# Nanobody substitutions against a Chryseobacterium AraC/XylS-type protein

The target was an HTH araC/xylS-type domain-containing protein from Chryseobacterium.

Target sequence: MFNEIRDIVEDKAYYKDVGFTISQLSNILKSNNLYISKAIKLNGFSNFSHYLNTCRIENVKKLLQENDISKVTLMYIYTESGFSNQSTFNRVFKQIEGVTPSEYLTNLNIEE

Starting nanobody, numbered sequentially along the chain: QVQLQESGGGLVQAGGSLRLSCAASGRTGSIDVVGWFRQAPGKEREFVAAISMIRGGTKYVDSVKGRFTISRDNSKNTVYLEMNSLKPEDTAVYYCGAIVRPRKGWSRQENYDYWGQGTQVTVSS

Co-folded model of the target and the binder:
């Protein structure tokens, strides 16, 4: 089950869809929310939202790696990763990474 | 959820060179830093070098500066340690480690969340 979930959410990049829901995922997989939730929990995520947001934050970090951040905006980066506004992005980034986006960028530049 | 595999170790004469590789698989997008540590028999694991997978910044222990170069190939999810002018005191098992949550102190082994199995480097005199 989780390999099928990963294919849709990660490989086909459905995490980039701001409005993507567990119900939409279960419709695609011809399954149900309970089976999907169980598979996600067995693979180390607390729930669908945590899994989806983890995928989004990983794409943010990939884009930070791939781009000259003096030439692209943080808004471009989080929008491309499935976030519709900065306040949601900031909260989720801190939830997943343990620091704010600003602290993250500052700490990478300071800590050798 | 991250797996690391070292390769490239071996036996080499003093003054020689080796290139180590650390190949990452699994949730590689979570990796912030890859570091190399080494452990000689009967000694603690010690820091060698680290690189940010995000910004490319590097850190080296003083004893390897000018001799070792850490680099990354993000398209292959692989980090390299080029070791030149090898000395017998460089003999150790070399481990790569990954930091997946932002932390200061890349030289601190307790900050690393995942480790490889290690590759032996032996430098004969």
């Amino acid at each position: 089950m989780f390999n099928e979930i990963r294919d849709i959410v990660e490989d086909k990049a459905y995490y980039k869809d701001v409005g993507f829901t567990i119900s939409q995922l279960s419709n695609i997989l011809k399954s149900n929310n309970l089976y999907i939730s169980k598979a996600i929990k067995l693979n180390g995520f607390s729930n669908f939202s945590h899994y989806l947001n983890t995928c989004r934050i990983e794409n943010v970090k990939k884009l930070l790696q791939e781009n000259d951040i003096s030439k692209v905006t943080l808004m471009y980066i989080y929008t491309e990763s499935g976030f519709s506004n900065q306040s949601t992005f900031n909260r989720v980034f801190k939830q997943i990474e343990g620091v704010t986006p600003s602290e993250y960028l500052t700490n990478l530049n300071i800590e050798e | 959820q991250v797996q690391l595999q070292e390769s490239g170790g071996g036996l080499v004469q003093a003054g020689g060179s080796l290139r180590l590789s650390c190949a990452a698989s699994g949730r590689t997008g979570s990796i912030d830093v890859v570091g190399w540590f080494r452990q000689a028999p009967g000694k603690e694991r010690e820091f060698v070098a680290a690189i940010s997978m995000i910004r490319g910044g590097t850190k080296y222990v003083d004893s390897v500066k000018g001799r070792f170069t850490i680099s990354r190939d993000n398209s292959k999810n692989t980090v390299y340690l080029e070791m030149n002018s090898l000395k017998p005191e460089d003999t150790a098992v070399y481990y790569c480690g990954a930091i997946v949550r932002p932390r200061k102190g890349w030289s601190r082994q307790e900050n690393y969340d995942y480790w490889g199995q290690g590759t032996q480097v032996t430098v004969s005199s």

All structures and binding outcomes here were computed, not measured.

## CDR1 and CDR3

The first mutant, p.Asp32Asn in CDR1 with p.Pro102Leu in CDR3, likely made the nanobody a tighter binder. Asp32 had formed a salt bridge with target Lys61 but sat near the equally negative Glu97. Neutral Asn32 hydrogen-bonded to both and kept the bond to target Tyr104, plausibly relieving a repulsion. Pro102 had rested against target Glu97, Val99 and Tyr104, whereas Leu102 lay against Tyr104, Asn107 and Leu108. Neither substitution could be credited alone, and both were carried forward as the best design so far.

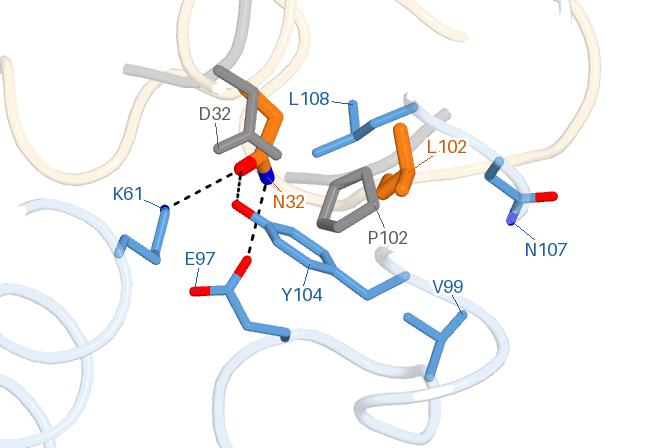
The p.Asp32Asn and p.Pro102Leu side chains (old in gray, new in orange) with target Lys61, Glu97, Val99, Tyr104, Asn107 and Leu108 (blue). Dashes in these pictures mark polar contacts in a single prediction; the discussion ignores those that don't recur across predictions.

## CDR1 and CDR2 along the target's helices

Binding was next evaluated for p.Arg27Gly in CDR1 with p.Arg55Gly in CDR2, which together hurt it badly in the prediction. Arg27 had made salt bridges with target Glu10 and Glu58 and leaned on Phe45. Arg55 had hydrogen-bonded to the target backbone at Leu64 and Asn67. Glycine has no side chain to do either job, and the mutant could not be placed reliably on the target. It was discarded.

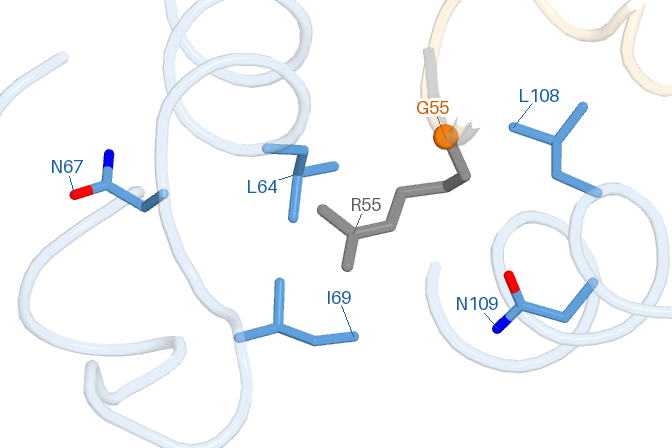
The p.Arg55Gly site, laid onto the earlier design's pose, with target Leu64, Asn67, Ile69 and Leu108.

The CDR1 mutant p.Ser30Asp was predicted to bind far less strongly than the best design so far. The backbone hydrogen bond from position 30 to target Lys61 survived, but the new carboxylate sat near target Glu58, and the binder's Arg27 lost its packing against Phe45 and Glu58. Charge repulsion, extra bulk or both may have been responsible. Ser30 stayed.

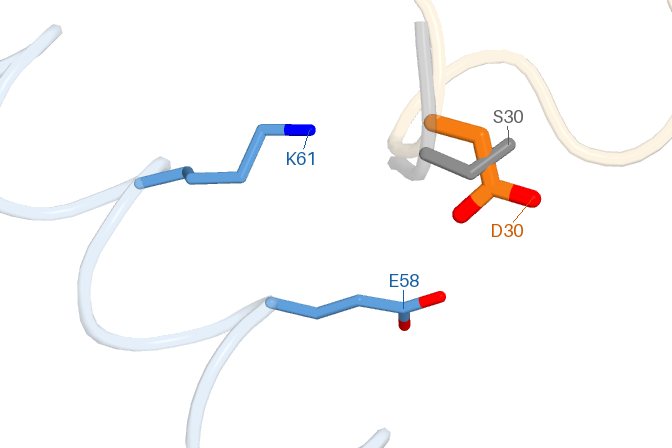
The p.Ser30Asp substitution with target Glu58 and Lys61.

In CDR1, p.Arg27Lys yielded a binder expected to grip the target far less firmly. Lysine kept the positive charge, yet no dependable model of the complex emerged. Arginine's broad, flat guanidinium group can hydrogen-bond in several directions, which probably let it span target Glu10 and Glu58 in a way lysine's single amino group could not. Arg27 was retained.

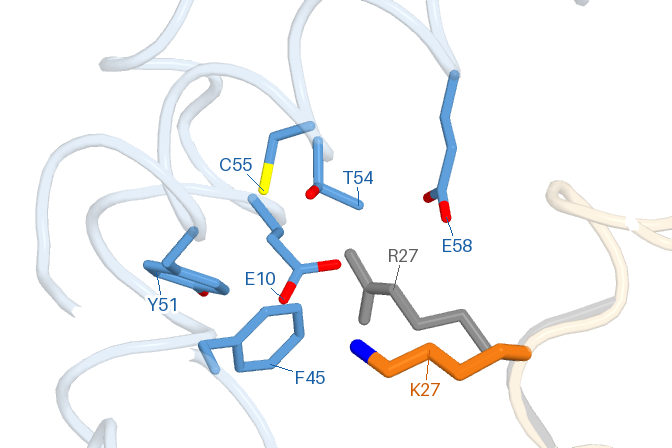
The p.Arg27Lys substitution, laid onto the earlier design's pose, with target Glu10, Phe45, Tyr51 and Glu58.

The CDR2 substitution p.Ser52Asn likely left the binder neither tighter nor looser. Ser52 had only grazed target Leu108, and Asn52 similarly brushed Asn107 and Leu108. Some packing slipped elsewhere, including that of the binder's Leu102 and Trp106 against Leu108, at no apparent cost. This peripheral position seemed to accept either small polar residue, and serine was kept.

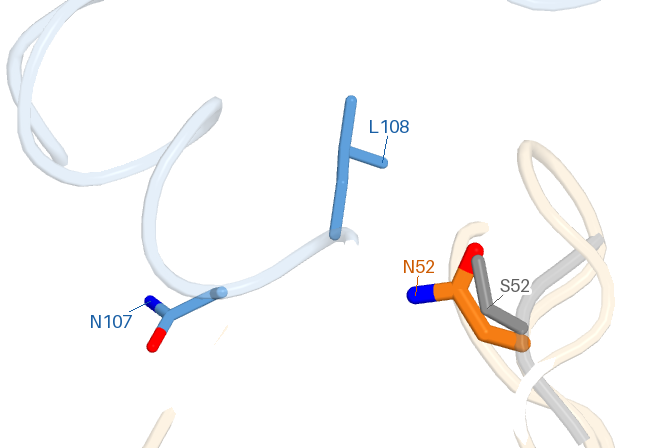
The p.Ser52Asn substitution with target Asn107 and Leu108.

Evaluation of p.Ile31Asn in CDR1 showed that it sharply hurt predicted binding. Ile31 had made only glancing contact with target Lys61, and Asn31 made no lasting contact, so the interface did not explain so large a loss. A hydrophobic side chain here may help hold the loop in shape. The substitution was dropped.

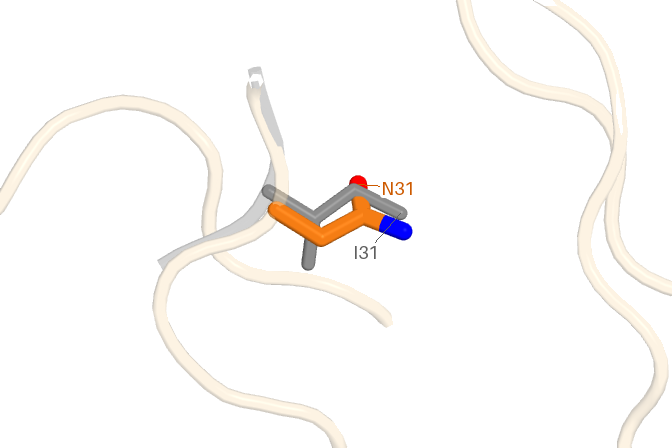
The p.Ile31Asn substitution, with no target residue close enough to be drawn.

## Around the target's C-terminal stretch

The CDR3 mutant combining p.Leu102Arg and p.Gly105Glu was modelled to bind much less strongly than the best design so far. Leu102 had nestled against target Tyr104, Asn107 and Leu108, while Gly105 had no consistent partner. The mutant's position on the target was uncertain. A charge may have suited that largely nonpolar patch poorly, or the loop may have needed glycine's flexibility. Neither substitution was kept.

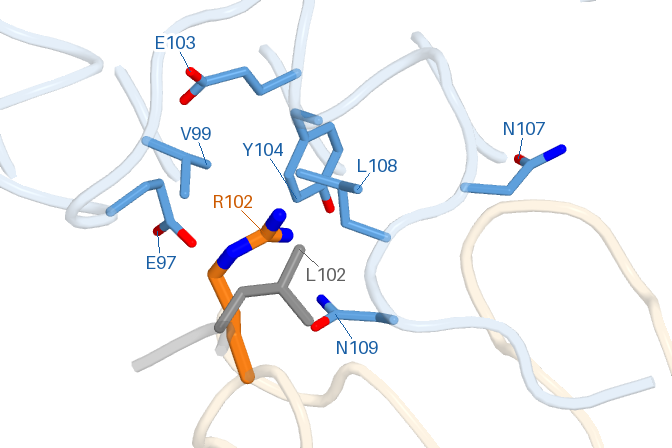
The p.Leu102Arg substitution with target Glu97, Val99, Tyr104, Asn107 and Leu108.

In CDR2, p.Arg55Lys gave a binder predicted to grip about as firmly. Lys55 preserved the hydrogen bonds to the target backbone at Leu64 and Asn67, while giving up arginine's packing against Ile69 and Leu108. In contrast to binder position 27, a long side chain with a positive, hydrogen-donating tip seemed sufficient here. With nothing gained, Arg55 remained.

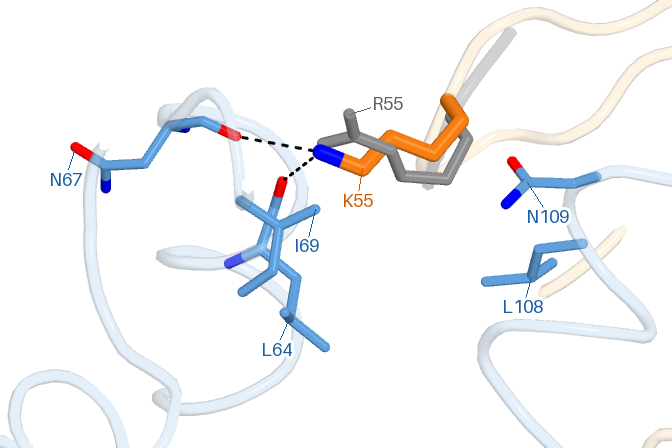
The p.Arg55Lys substitution with target Leu64, Asn67, Ile69 and Leu108.

The CDR3 substitution p.Leu102Phe likely made the binder tighter than the best design so far. Phe102 kept leucine's contacts with target Tyr104 and Asn107, traded Leu108 for Val99, and gained hydrogen bonding between its own backbone and target Glu97. The flat ring probably fitted this patch in a way that brought the loop's backbone within reach. This evidently outweighed losses elsewhere, such as the bond from the binder's Gly29 to target Lys61. The mutant became the new best design so far.

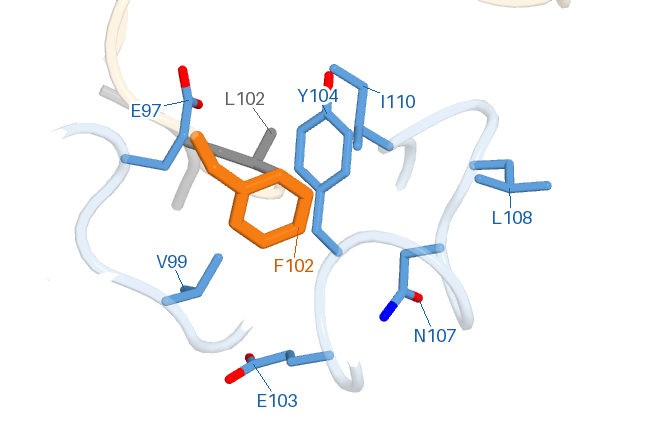
The p.Leu102Phe substitution with target Glu97, Val99, Tyr104, Asn107 and Leu108.

When p.Asn32Tyr in CDR1 and p.Gly57Tyr in CDR2 were evaluated together, they hurt computed binding severely. Asn32 had hydrogen-bonded to target Lys61, Glu97 and Tyr104, whereas Gly57 had no regular contact. The modelling found no convincing arrangement for the mutant. Tyrosine may have been too large for the asparagine's polar niche, though a ring in place of Gly57 could also have distorted CDR2. Both were discarded.

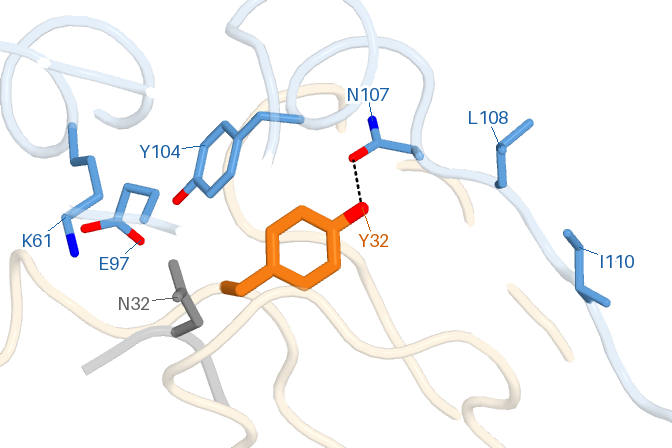
The p.Asn32Tyr substitution with target Lys61, Glu97 and Tyr104.

The mutant with p.Ser52Arg in CDR2 and p.Trp106Tyr in CDR3 was expected to bind less strongly than the best design so far. Arg52 went beyond serine's light touch, lying against target Leu108 and hydrogen-bonding to its backbone. However, Tyr106 lost tryptophan's contact with target Glu111 and only skimmed Ile110, and the binder's Phe102 lost part of its bonding to Glu97. The smaller ring or the longer arginine may have shifted CDR3. Neither was adopted.

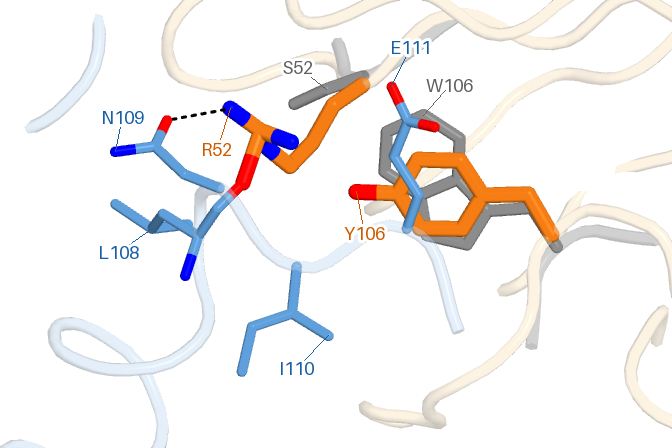
The p.Trp106Tyr and p.Ser52Arg substitutions with target Leu108, Asn109, Ile110 and Glu111.

Pairing p.Ile54Val with p.Lys59Glu, both in CDR2, yielded a much weaker predicted grip. Ile54 had sat against target Lys61 and Leu64; Val54 left Lys61 but also reached Gln65, Tyr104 and Leu108. Lys59 had formed a salt bridge with target Glu112, whereas Glu59 faced the like charge of Glu111. The binder's Phe102 also lost its hydrogen bonds to target Glu97. Reversing a charge beside this acidic tail was the likelier cause, though it was not isolated. The pair was rejected.

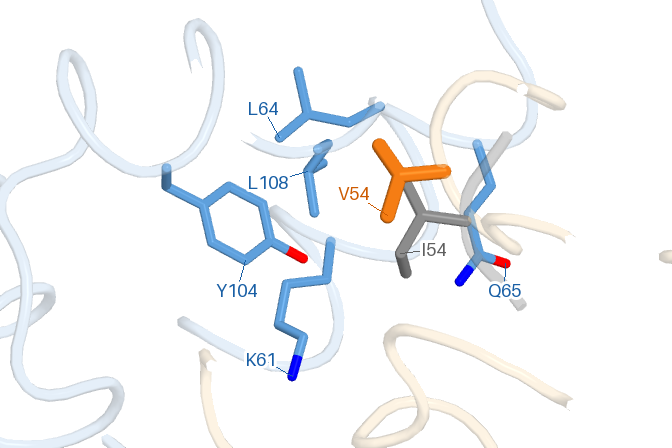
The p.Ile54Val substitution with target Lys61, Leu64, Gln65, Tyr104 and Leu108.

Together, p.Asn32Tyr in CDR1 and p.Arg55Ile in CDR2 likely made a far looser binder. No trustworthy complex was obtained. Isoleucine could not supply the side-chain hydrogen bonds that arginine or lysine had made to the backbone of target Leu64 and Asn67, and tyrosine again replaced the asparagine linking target Lys61, Glu97 and Tyr104. Sharing Tyr32 with an earlier weak mutant cast suspicion on that residue without proving it responsible. Neither substitution went forward.

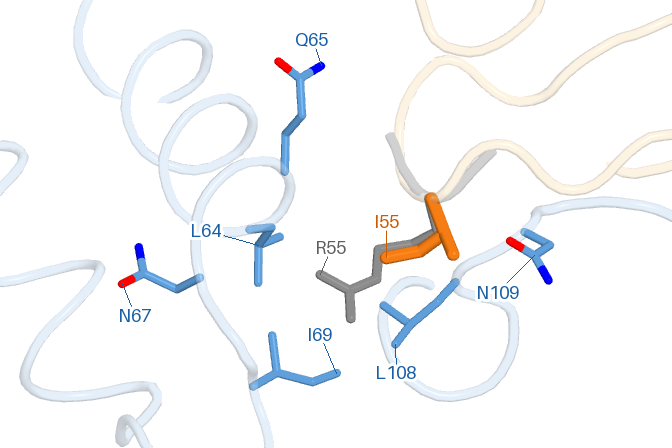
The p.Arg55Ile substitution, laid onto the earlier design's pose, with target Leu64, Asn67, Ile69 and Leu108.

Binding was also evaluated for p.Ser52Asn in CDR2 with p.Lys104Pro in CDR3, which neither helped nor hurt appreciably in the prediction. This time Asn52 hydrogen-bonded to the backbone of target Leu108. The binder's Lys104 had rested on target Asn107, while proline merely skirted Ile110, Glu111 and Glu112. Small gains and losses may have cancelled, or neither position mattered much. The best design so far was unchanged.

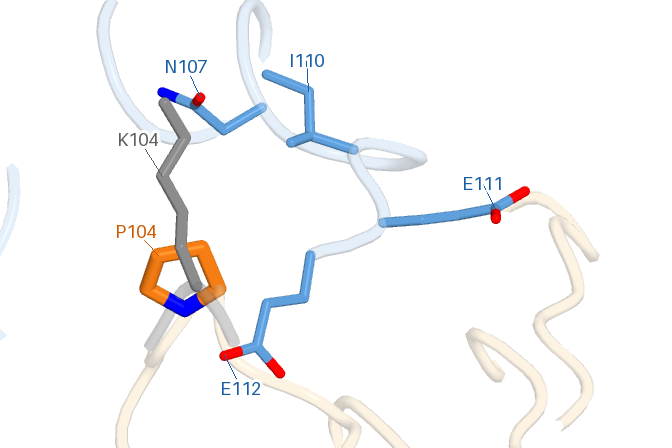
The p.Lys104Pro substitution with target Asn107, Ile110, Glu111 and Glu112.

## The CDR1 loop near target Glu58

The mutant carrying p.Ile31Met in CDR1 and p.Ser107Thr in CDR3 was predicted to bind about as strongly as the best design so far. Met31 grazed target Lys61 just as isoleucine had, and Thr107 lost only serine's faint contact with target Glu112. Tolerance of methionine, but not asparagine, fitted the idea that binder position 31 needed hydrophobic character to support its loop. Neither substitution was taken up.

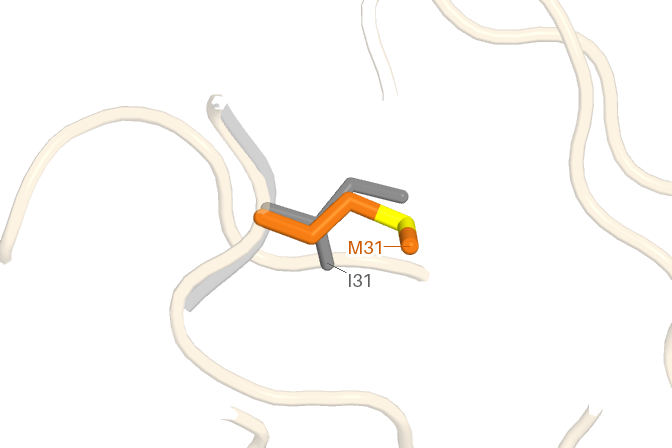
The p.Ile31Met substitution, with no target residue near enough to be drawn.

Combining p.Arg27His in CDR1 with p.Arg108Asp in CDR3 yielded a binder modelled to grip far less firmly. Shorter and mostly uncharged, His27 hydrogen-bonded to target Glu58 but lost arginine's salt bridges and no longer reached Glu10 or Phe45. Binder position 108 had no stable contact before or after. The histidine was therefore the more probable cause, consistent with the lysine result, although an indirect effect of Asp108 remained possible. Both arginines stayed.

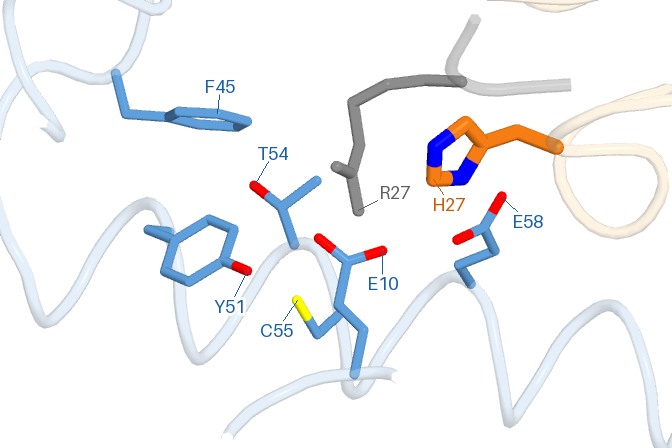
The p.Arg27His substitution with target Glu10, Phe45, Tyr51 and Glu58.

The pair p.Gly29His in CDR1 and p.Phe102Trp in CDR3 likely made the binder looser. His29 lay against target Glu58 and Lys62, where glycine had made little contact. Trp102 kept phenylalanine's packing with target Val99, Tyr104 and Asn107 but lost the backbone hydrogen bonds to Glu97. The larger ring may have held the loop too far out, though histidine could also have strained CDR1. The pair was not kept.

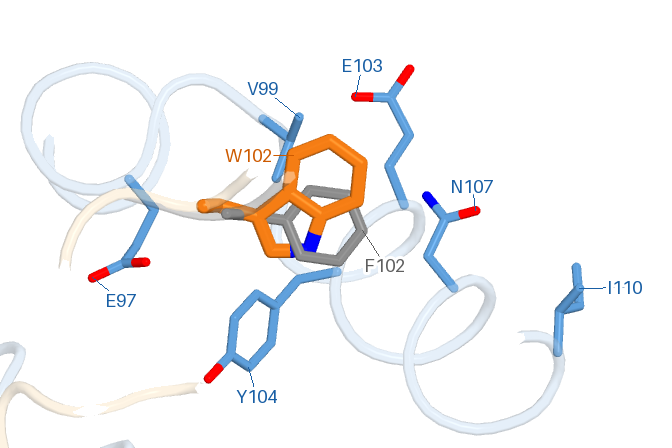
The p.Phe102Trp substitution with target Glu97, Val99, Tyr104 and Asn107.

Evaluation of p.Ser30Phe in CDR1 showed that it greatly hurt predicted binding. Phe30 kept the backbone bond to target Lys61 and added contacts with Thr54 and Glu58, while the binder's Ile54 came away from target Leu64. Since both aspartate and phenylalanine fared badly here, the site probably had room only for a small side chain. Ser30 was retained.

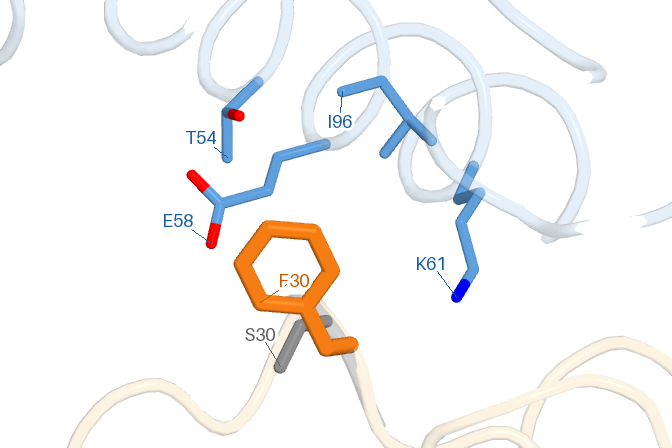
The p.Ser30Phe substitution with target Thr54, Glu58, Lys61 and Ile96.

## The whole interface

The best design overall differed from the start by p.Asp32Asn and p.Pro102Phe, the latter reached by way of leucine. It was predicted to bind far better than the starting nanobody, with a confidently modelled interface.

Final sequence: QVQLQESGGGLVQAGGSLRLSCAASGRTGSINVVGWFRQAPGKEREFVAAISMIRGGTKYVDSVKGRFTISRDNSKNTVYLEMNSLKPEDTAVYYCGAIVRFRKGWSRQENYDYWGQGTQVTVSS

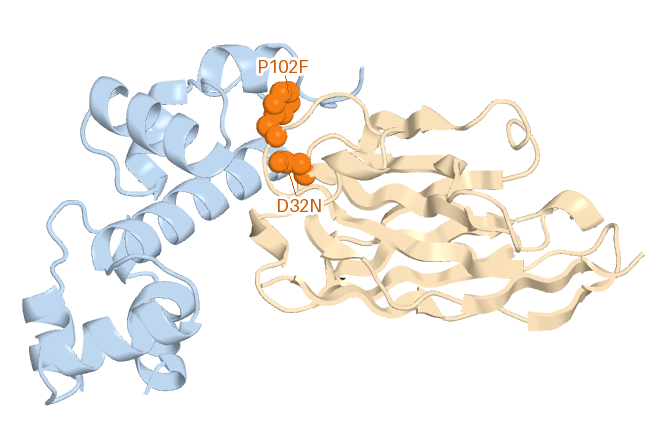
The final complex, with the target in pale blue, the binder in pale orange, and the p.Asp32Asn and p.Pro102Phe side chains as orange spheres.

For this target, the predictions favored a CDR1 with arginine at position 27 to bridge target Glu10 and Glu58, a small serine at 30, and a hydrophobic residue at 31. They favored a compact, neutral asparagine at 32 between target Lys61, Glu97 and Tyr104, though that position was never changed alone.

In CDR3, they favored phenylalanine at 102, with its ring against target Val99, Tyr104 and Asn107 and its backbone bonded to Glu97. In CDR2, either arginine or lysine served at 55 to reach the target backbone, and Ile54 and Lys59 seemed worth keeping. Asparagine at binder position 52, proline at 104 and threonine at 107 appeared tolerable but brought no gain.

The predictions argued against replacing Arg27, even with lysine, enlarging Ser30, or making position 31 polar. Less conclusively, they disfavored acidic side chains near the target's glutamates, tyrosine at 32, and arginine or tryptophan at 102. Extra contacts did not by themselves improve predicted binding, particularly when established hydrogen bonds were lost.